# Exploring a nanobody interface with a HigA antidote protein

Our target is a HigA family addiction module antidote protein from Thalassobaculum, possibly one domain of it.

Target sequence: MSLEERPAPAIPLEHLSVSAYRLSKDVHVPKSRITVILRGERAISADTALRFARYVGTSVEFWMDLQARYDLGSAVREKKGDVEGSVTPPVAGH

Starting nanobody, numbered sequentially like the target: QVQLQESGGGLVQAGGSLRLSCAAAGRTSSLAAMGWFRQAPGKEREFVGTMFLRRGITYYADSVKGRFIISRDNAKNTVYLQMNSLKPEDTAVYYCAALSRSSGSPYKYDYWGQGTQVTVSS

Predicted starting complex, target first:
């Protein structure tokens, strides 16, 4: 996958069929934090990933990979030009 | 090891409804989610919707939200895709897919059915 292409679309967490209120109460994280995480305005920390994994029934790595793919997409959009302009790629055939 | 079998595909008129079924067999307690993908001729496979099995939490692609509903029958290890208000653009092979609880990626489903054809005529 090229750096210009976004990874496969992240699950838009705000469209899950569970409310931010219910999620907040059940995983013991303040609702305001849940809301910003679901909108993609705050990263899913390892602690939050542990809570989501237990609640939803996935691995912890599922949530960390979701966050990593989101971060990569954001970085490509924001920083790709600067990276390509300053970091020399390896010589072909090296 | 999990096996998935779709059924319920067929020909339906635009505006009509159809319900697909996906029966899971094998080590089904190892699954985190079951969902649906579709592939129209000449196009890439696209996500339709999924259910996280532990709590029944669902999520849908924008193109089908409000028209398609995922439900389940836990006694039969079966999930359903109720498709309403069908359009010709919904014509595709529909695949059931399942994600293992041990999977470290939300983007790679571990088990796939063989697919069932849905054709929506105008």
């Amino acid at each position: 996958m090229s750096l210009e292409e976004r990874p496969a679309p992240a699950i838009p967490l705000e469209h899950l069929s569970v409310s931010a209120y219910r999620l907040s109460k059940d995983v013991h994280v303040p609702k305001s934090r849940i809301t910003v995480i679901l909108r993609g305005e705050r990263a899913i920390s390892a602690d939050t990933a542990l809570r989501f994994a237990r609640y939803v029934g996935t691995s912890v790595e599922f949530w960390m990979d979701l966050q990593a793919r989101y971060d990569l997409g954001s970085a490509v959009r924001e920083k790709k030009g600067d990276v390509e302009g300053s970091v020399t790629p390896p010589v072909a055939g090296h | 090891q999990v096996q998935l079998q779709e059924s319920g595909g067929g020909l339906v008129q635009a505006g009509g409804s159809l319900r697909l079924s996906c029966a899971a067999a094998g080590r089904t307690s190892s699954l985190a989610a079951m969902g649906w993908f579709r592939q129209a001729p000449g196009k890439e496979r696209e996500f339709v919707g999924t259910m996280f099995l532990r709590r029944g939490i669902t999520y849908y692609a924008d193109s089908v939200k409000g028209r398609f509903i995922i439900s389940r029958d836990n006694a039969k290890n079966t999930v359903y895709l109720q498709m309403n208000s069908l359009k010709p653009e919904d014509t595709a092979v529909y695949y059931c897919a399942a994600l293992s609880r041990s999977s470290g990626s939300p983007y790679k489903y571990d088990y796939w059915g063989q697919g069932t054809q849905v054709t929506v005529s105008s």

Every structure and binding effect here comes from computation rather than measurement.

## 1. Y107F

Introduce Y107F in CDR3 and what you get is a predicted decline in binding. Like tyrosine, phenylalanine rests against the target's helical Leu66 and Arg69. The missing hydroxyl may matter, but the contacts don't tell us why.

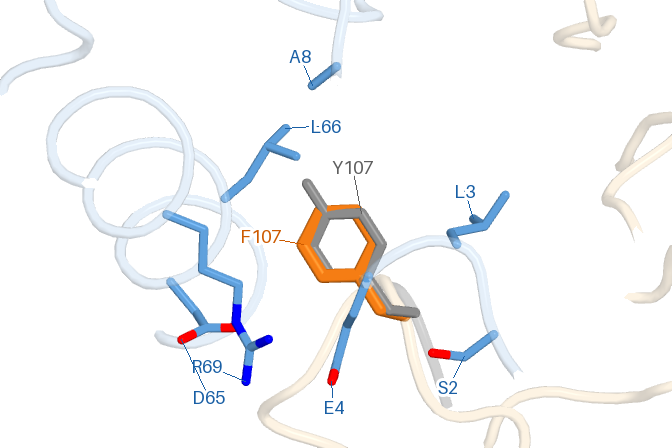
Y107F near the target's Leu66 and Arg69, with the old side chain gray, the new one orange and target residues blue. Dashes in these pictures mark polar contacts in a single prediction; the description keeps to bonds found in a majority of the models.

## 2. S105H

With S105H, also in CDR3, the model suggests a looser binder than the parent sequence. Serine hydrogen-bonds to the target's Asp65. Histidine bonds to its Arg69 instead, and our Tyr107 loses contact with that arginine, so the larger residue may be crowding its neighbor.

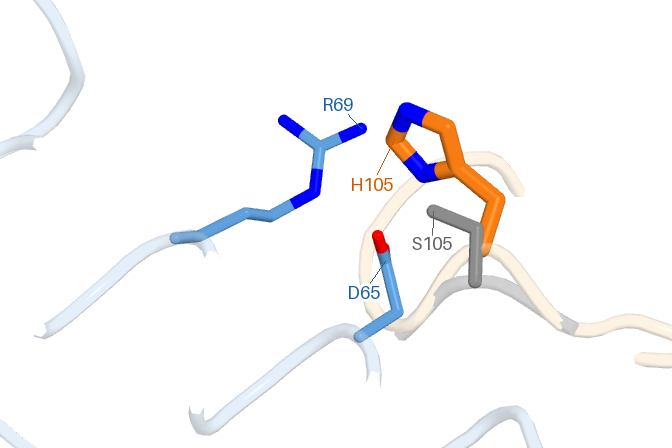
S105H with the target's Asp65 and Arg69.

## 3. F52W

The F52W mutant's predicted affinity decreases. In CDR2, phenylalanine meets the target's Val56, Thr58 and Phe62. Tryptophan gives up Thr58 and reaches Leu16 and Trp63, while our Lys65 gains a hydrogen bond to the target's His15. Fit seems to matter more here than reach.

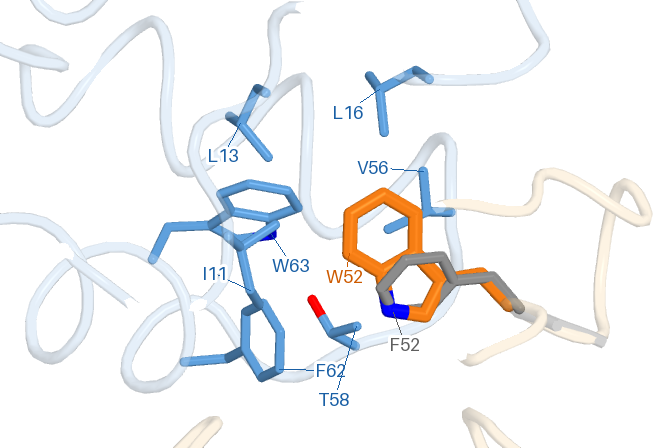
F52W among the target's Leu16, Val56, Thr58, Phe62 and Trp63.

## 4. Y59R

Make the Y59R mutation in CDR2 and predicted binding declines. Tyrosine lies along a target loop at Pro12, His15 and Leu16. Arginine loses Pro12, and its charge is probably a poor match for this largely nonpolar stretch.

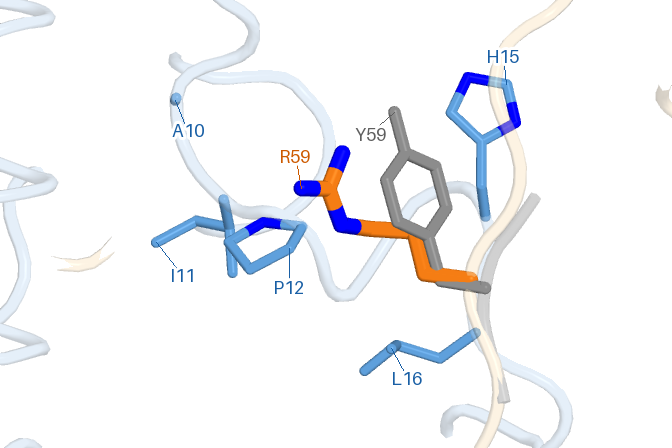
Y59R beside the target's Pro12, His15 and Leu16.

## 5. Y107I

Y107I is expected to bind more loosely than the parent sequence. Isoleucine keeps the target's Arg69 but trades Leu66 for Leu3, and our Ser105 loses its bond to the target's Asp65. A branched chain seems a poor substitute for the flat ring.

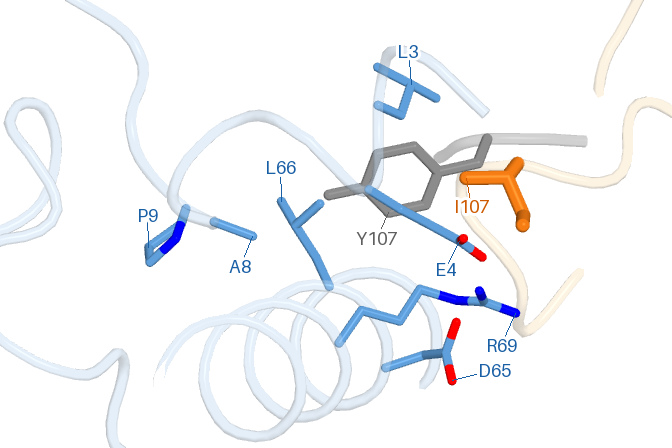
Y107I with the target's Leu3, Leu66 and Arg69.

## 6. R55W

For R55W in CDR2, predicted affinity falls sharply. Our arginine lies against the target's Tyr55 and hydrogen-bonds to its backbone. With tryptophan, the model cannot place the binder reliably, so a clash from the bulky ring is only a guess.

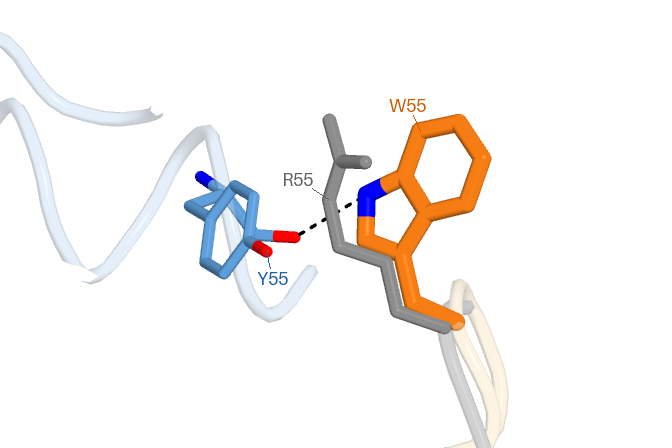
R55W and the target's Tyr55.

## 7. R55K

Try R55K and we get essentially no shift in predicted binding. Lysine still touches the target's Tyr55, without the hydrogen bond. Elsewhere, our Phe37 and Tyr107 pick up the target's Ala8, and our Phe47 its Pro9. Another flexible, positive side chain apparently serves, though we keep arginine.

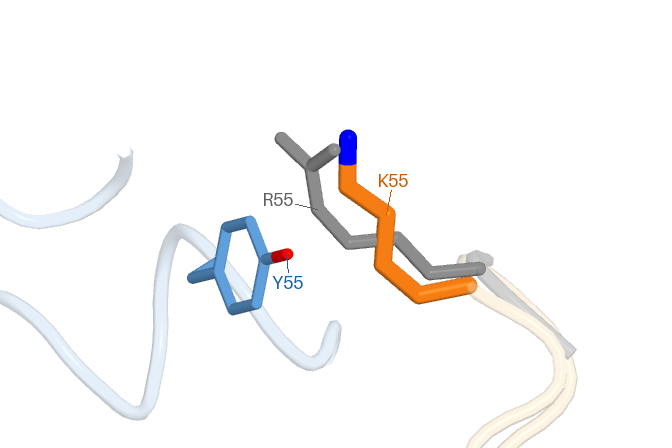
R55K next to the target's Tyr55.

## 8. Y59V

Y59V comes out on par with the parent sequence in the model. Valine retains the target's Pro12, His15 and Leu16 and adds Ile11, while our Tyr107 gains the target's Pro9. Nonpolar contact may be enough here, even without a ring. Tyrosine stays.

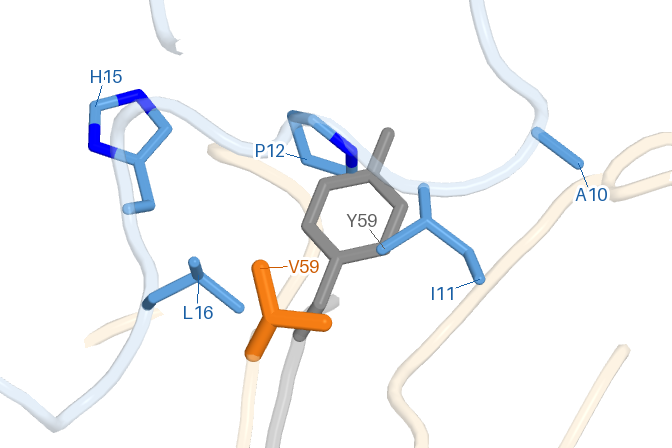
Y59V along the target's Ile11, Pro12, His15 and Leu16.

## 9. P106S

The P106S mutant's predicted affinity is maintained. This CDR3 serine covers the target's Phe62, Asp65 and Leu66, as proline does. It adds hydrogen bonding to Asp65, but our Ser105 loses its own, so the changes may cancel. We keep proline.

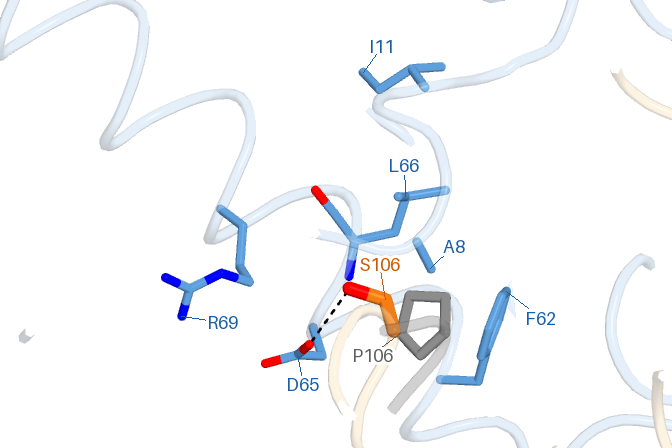
P106S against the target's Phe62, Asp65 and Leu66.

## 10. R54A

Introduce R54A in CDR2 and predicted binding improves. Our arginine bonds to the backbone of the target's own Arg54 and contacts its Val56 and Gly57. Alanine only grazes those last two, while our Tyr59 gains a hydrogen bond to the target's Ala10 backbone.

Why would less contact help? Perhaps we have removed a positive charge near another, or let the loop settle differently. This mutant becomes the parent sequence.

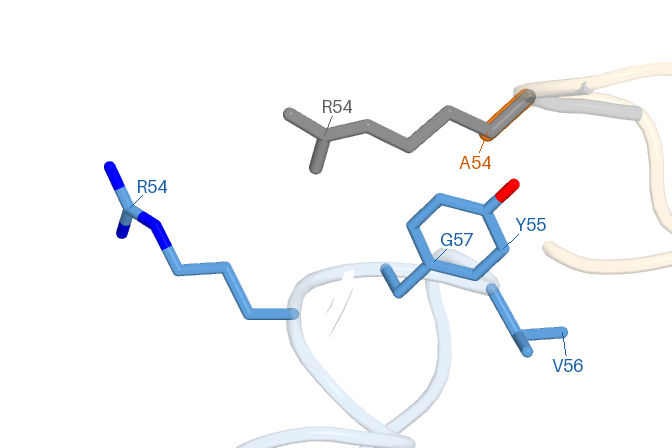
R54A near the target's Arg54, Val56 and Gly57.

## 11. R55Y

R55Y is predicted to bind far more loosely than the new parent sequence. Our tyrosine touches the target's Tyr55 but lacks the backbone bond, and our Tyr59 loses its bond to the target's Ala10. Added contacts with the target's Val56 and Leu66 don't compensate. Lysine managed without the Tyr55 bond, so charge or shape is the likelier explanation.

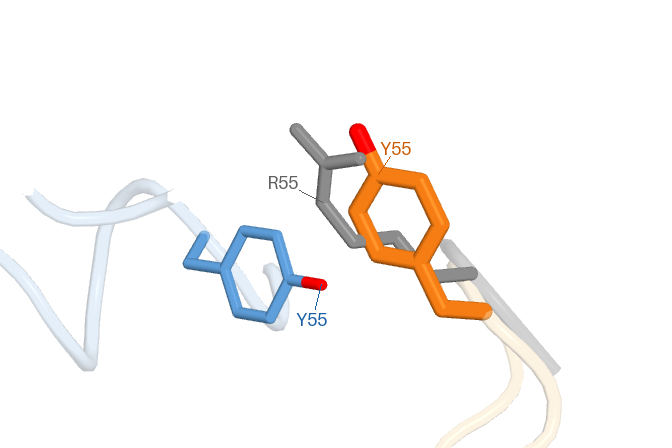
R55Y beside the target's Tyr55.

## 12. F52Y

With F52Y, computed affinity decreases. The ring keeps the target's Val56, Thr58 and Phe62 but loses Ile11, which phenylalanine reaches in this parent sequence. Our Tyr59 and Tyr107 both release the target's Ala10, although Tyr107 picks up Leu66. A hydroxyl may be awkward in such nonpolar surroundings.

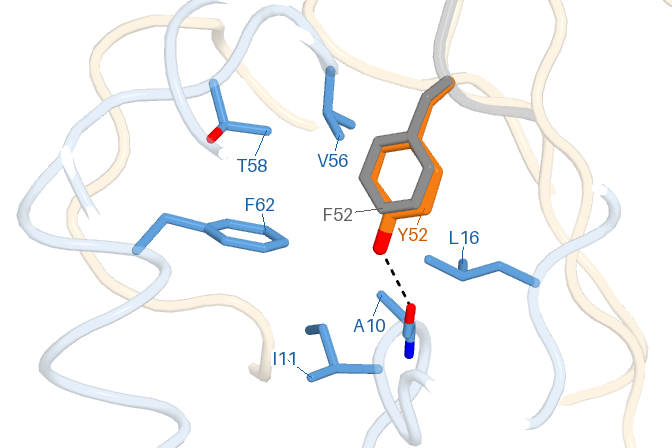
F52Y among the target's Ile11, Val56, Thr58 and Phe62.

## 13. R55F

Put in R55F and we get a steep decline in predicted binding. Where arginine holds the target's Tyr55, phenylalanine yields no dependable arrangement to inspect. Tryptophan, tyrosine and phenylalanine all fare badly, suggesting a need for positive charge, flexibility or both.

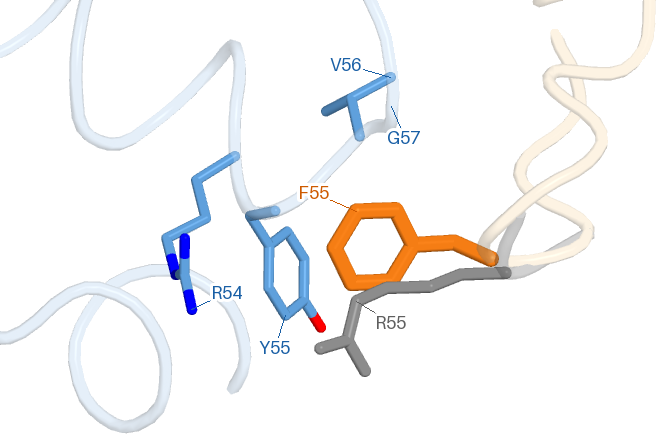
R55F laid onto the earlier design's pose, near the target's Tyr55 and Val56.

## 14. T58F

T58F in CDR2 gives a binder modelled as tighter than the parent sequence. Threonine hydrogen-bonds to the target's Ser17 through both backbone and side chain. Phenylalanine preserves the backbone bonds and lays its ring against that serine, while our Tyr107 gains the target's Leu66. The broader surface plausibly outweighs the lost hydroxyl. We carry T58F forward alongside R54A.

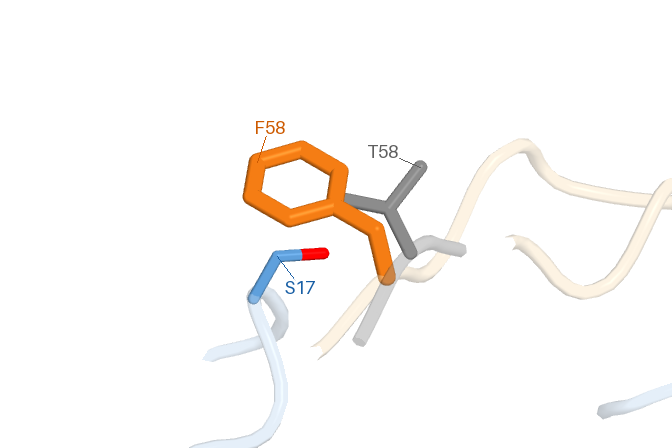
T58F against the target's Ser17.

## 15. Y107L

The Y107L mutant's predicted affinity drops. Our tyrosine now spans the target's Pro7, Ala8, Ala10, Leu66 and Arg69, and leucine loses Ala8 and Leu66. It seems less able to bridge loop and helix, though phenylalanine's earlier decline tells us a ring alone is insufficient.

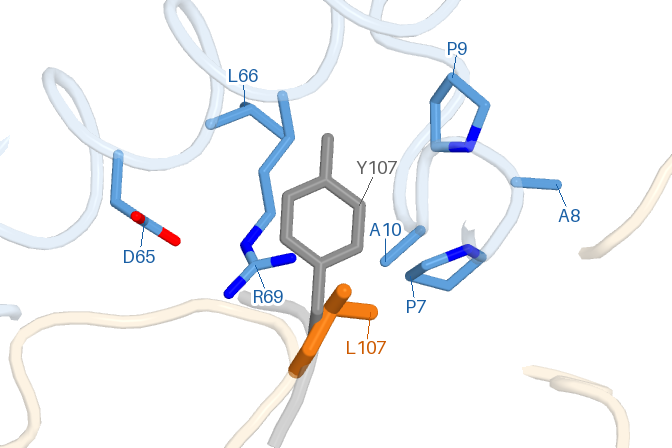
Y107L with the target's Pro7, Ala8, Ala10, Leu66 and Arg69.

## 16. F52R

Introduce F52R and the prediction is a large loss of binding. Phenylalanine sits against the target's Val56, Thr58 and Phe62, whereas the arginine mutant cannot be positioned with confidence. Burying a charge in that mostly hydrophobic patch is probably costly.

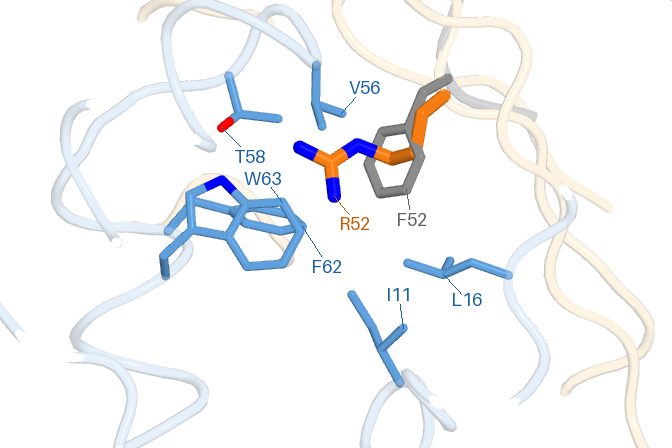
F52R laid onto the earlier design's pose, near the target's Val56, Thr58 and Phe62.

## 17. P106Q

P106Q is expected to be much looser than the parent sequence. Glutamine keeps the target's Phe62 and Leu66 but loses Asp65, and our Tyr107 loses Leu66. Serine is tolerated here, so glutamine's length is a likelier problem than polarity alone.

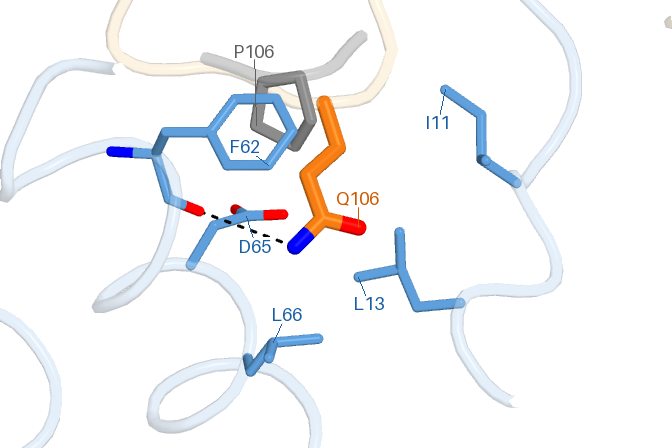
P106Q by the target's Phe62, Asp65 and Leu66.

## 18. L99I

For L99I in CDR3, predicted affinity increases. Both leucine and isoleucine touch the target's Phe62, so the contacts leave the gain unexplained. Branching closer to the backbone might improve the fit or steady the loop. We keep this mutation.

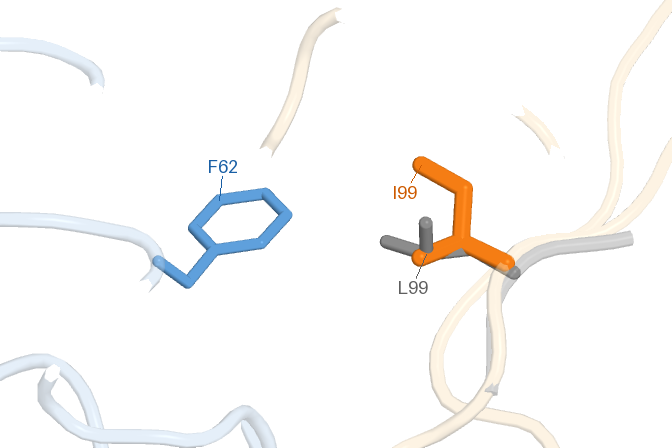
L99I beside the target's Phe62.

## What this target wants

Our best design combines R54A, T58F and L99I, and is predicted to bind far better than the starting nanobody.

Final sequence: QVQLQESGGGLVQAGGSLRLSCAAAGRTSSLAAMGWFRQAPGKEREFVGTMFLARGIFYYADSVKGRFIISRDNAKNTVYLQMNSLKPEDTAVYYCAAISRSSGSPYKYDYWGQGTQVTVSS

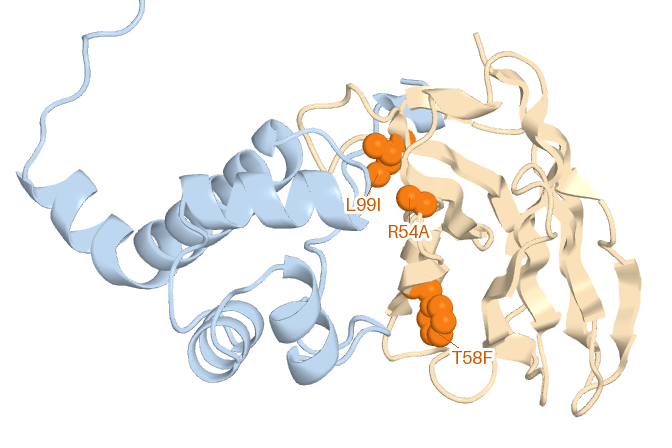
The final complex, with the target pale blue, the binder pale orange and the mutated side chains as orange spheres.

The predictions favor a closely fitted, nonpolar center around the target's Phe62, made from our Phe52, Ile99 and a compact residue at 106, either proline or serine. Beside it, they favor our Ser105 bonding to the target's Asp65, and our Tyr107 bridging the target's early loop and its Leu66 and Arg69.

In CDR2, they favor alanine over arginine at 54, arginine or lysine at 55, phenylalanine at 58 with its backbone bonds intact, and tyrosine or valine at 59. Other contacts go untested, including our Ile57, the backbone bonds from our Arg101 and Ser103 to the target's Ser59, and framework contacts with the target's N-terminal segment.

Above all, the predictions argue against aromatic rings at binder position 55, arginine at 52 and glutamine at 106. They also disfavor larger rings at 52, arginine at 59, histidine at 105, and phenylalanine, isoleucine or leucine at 107.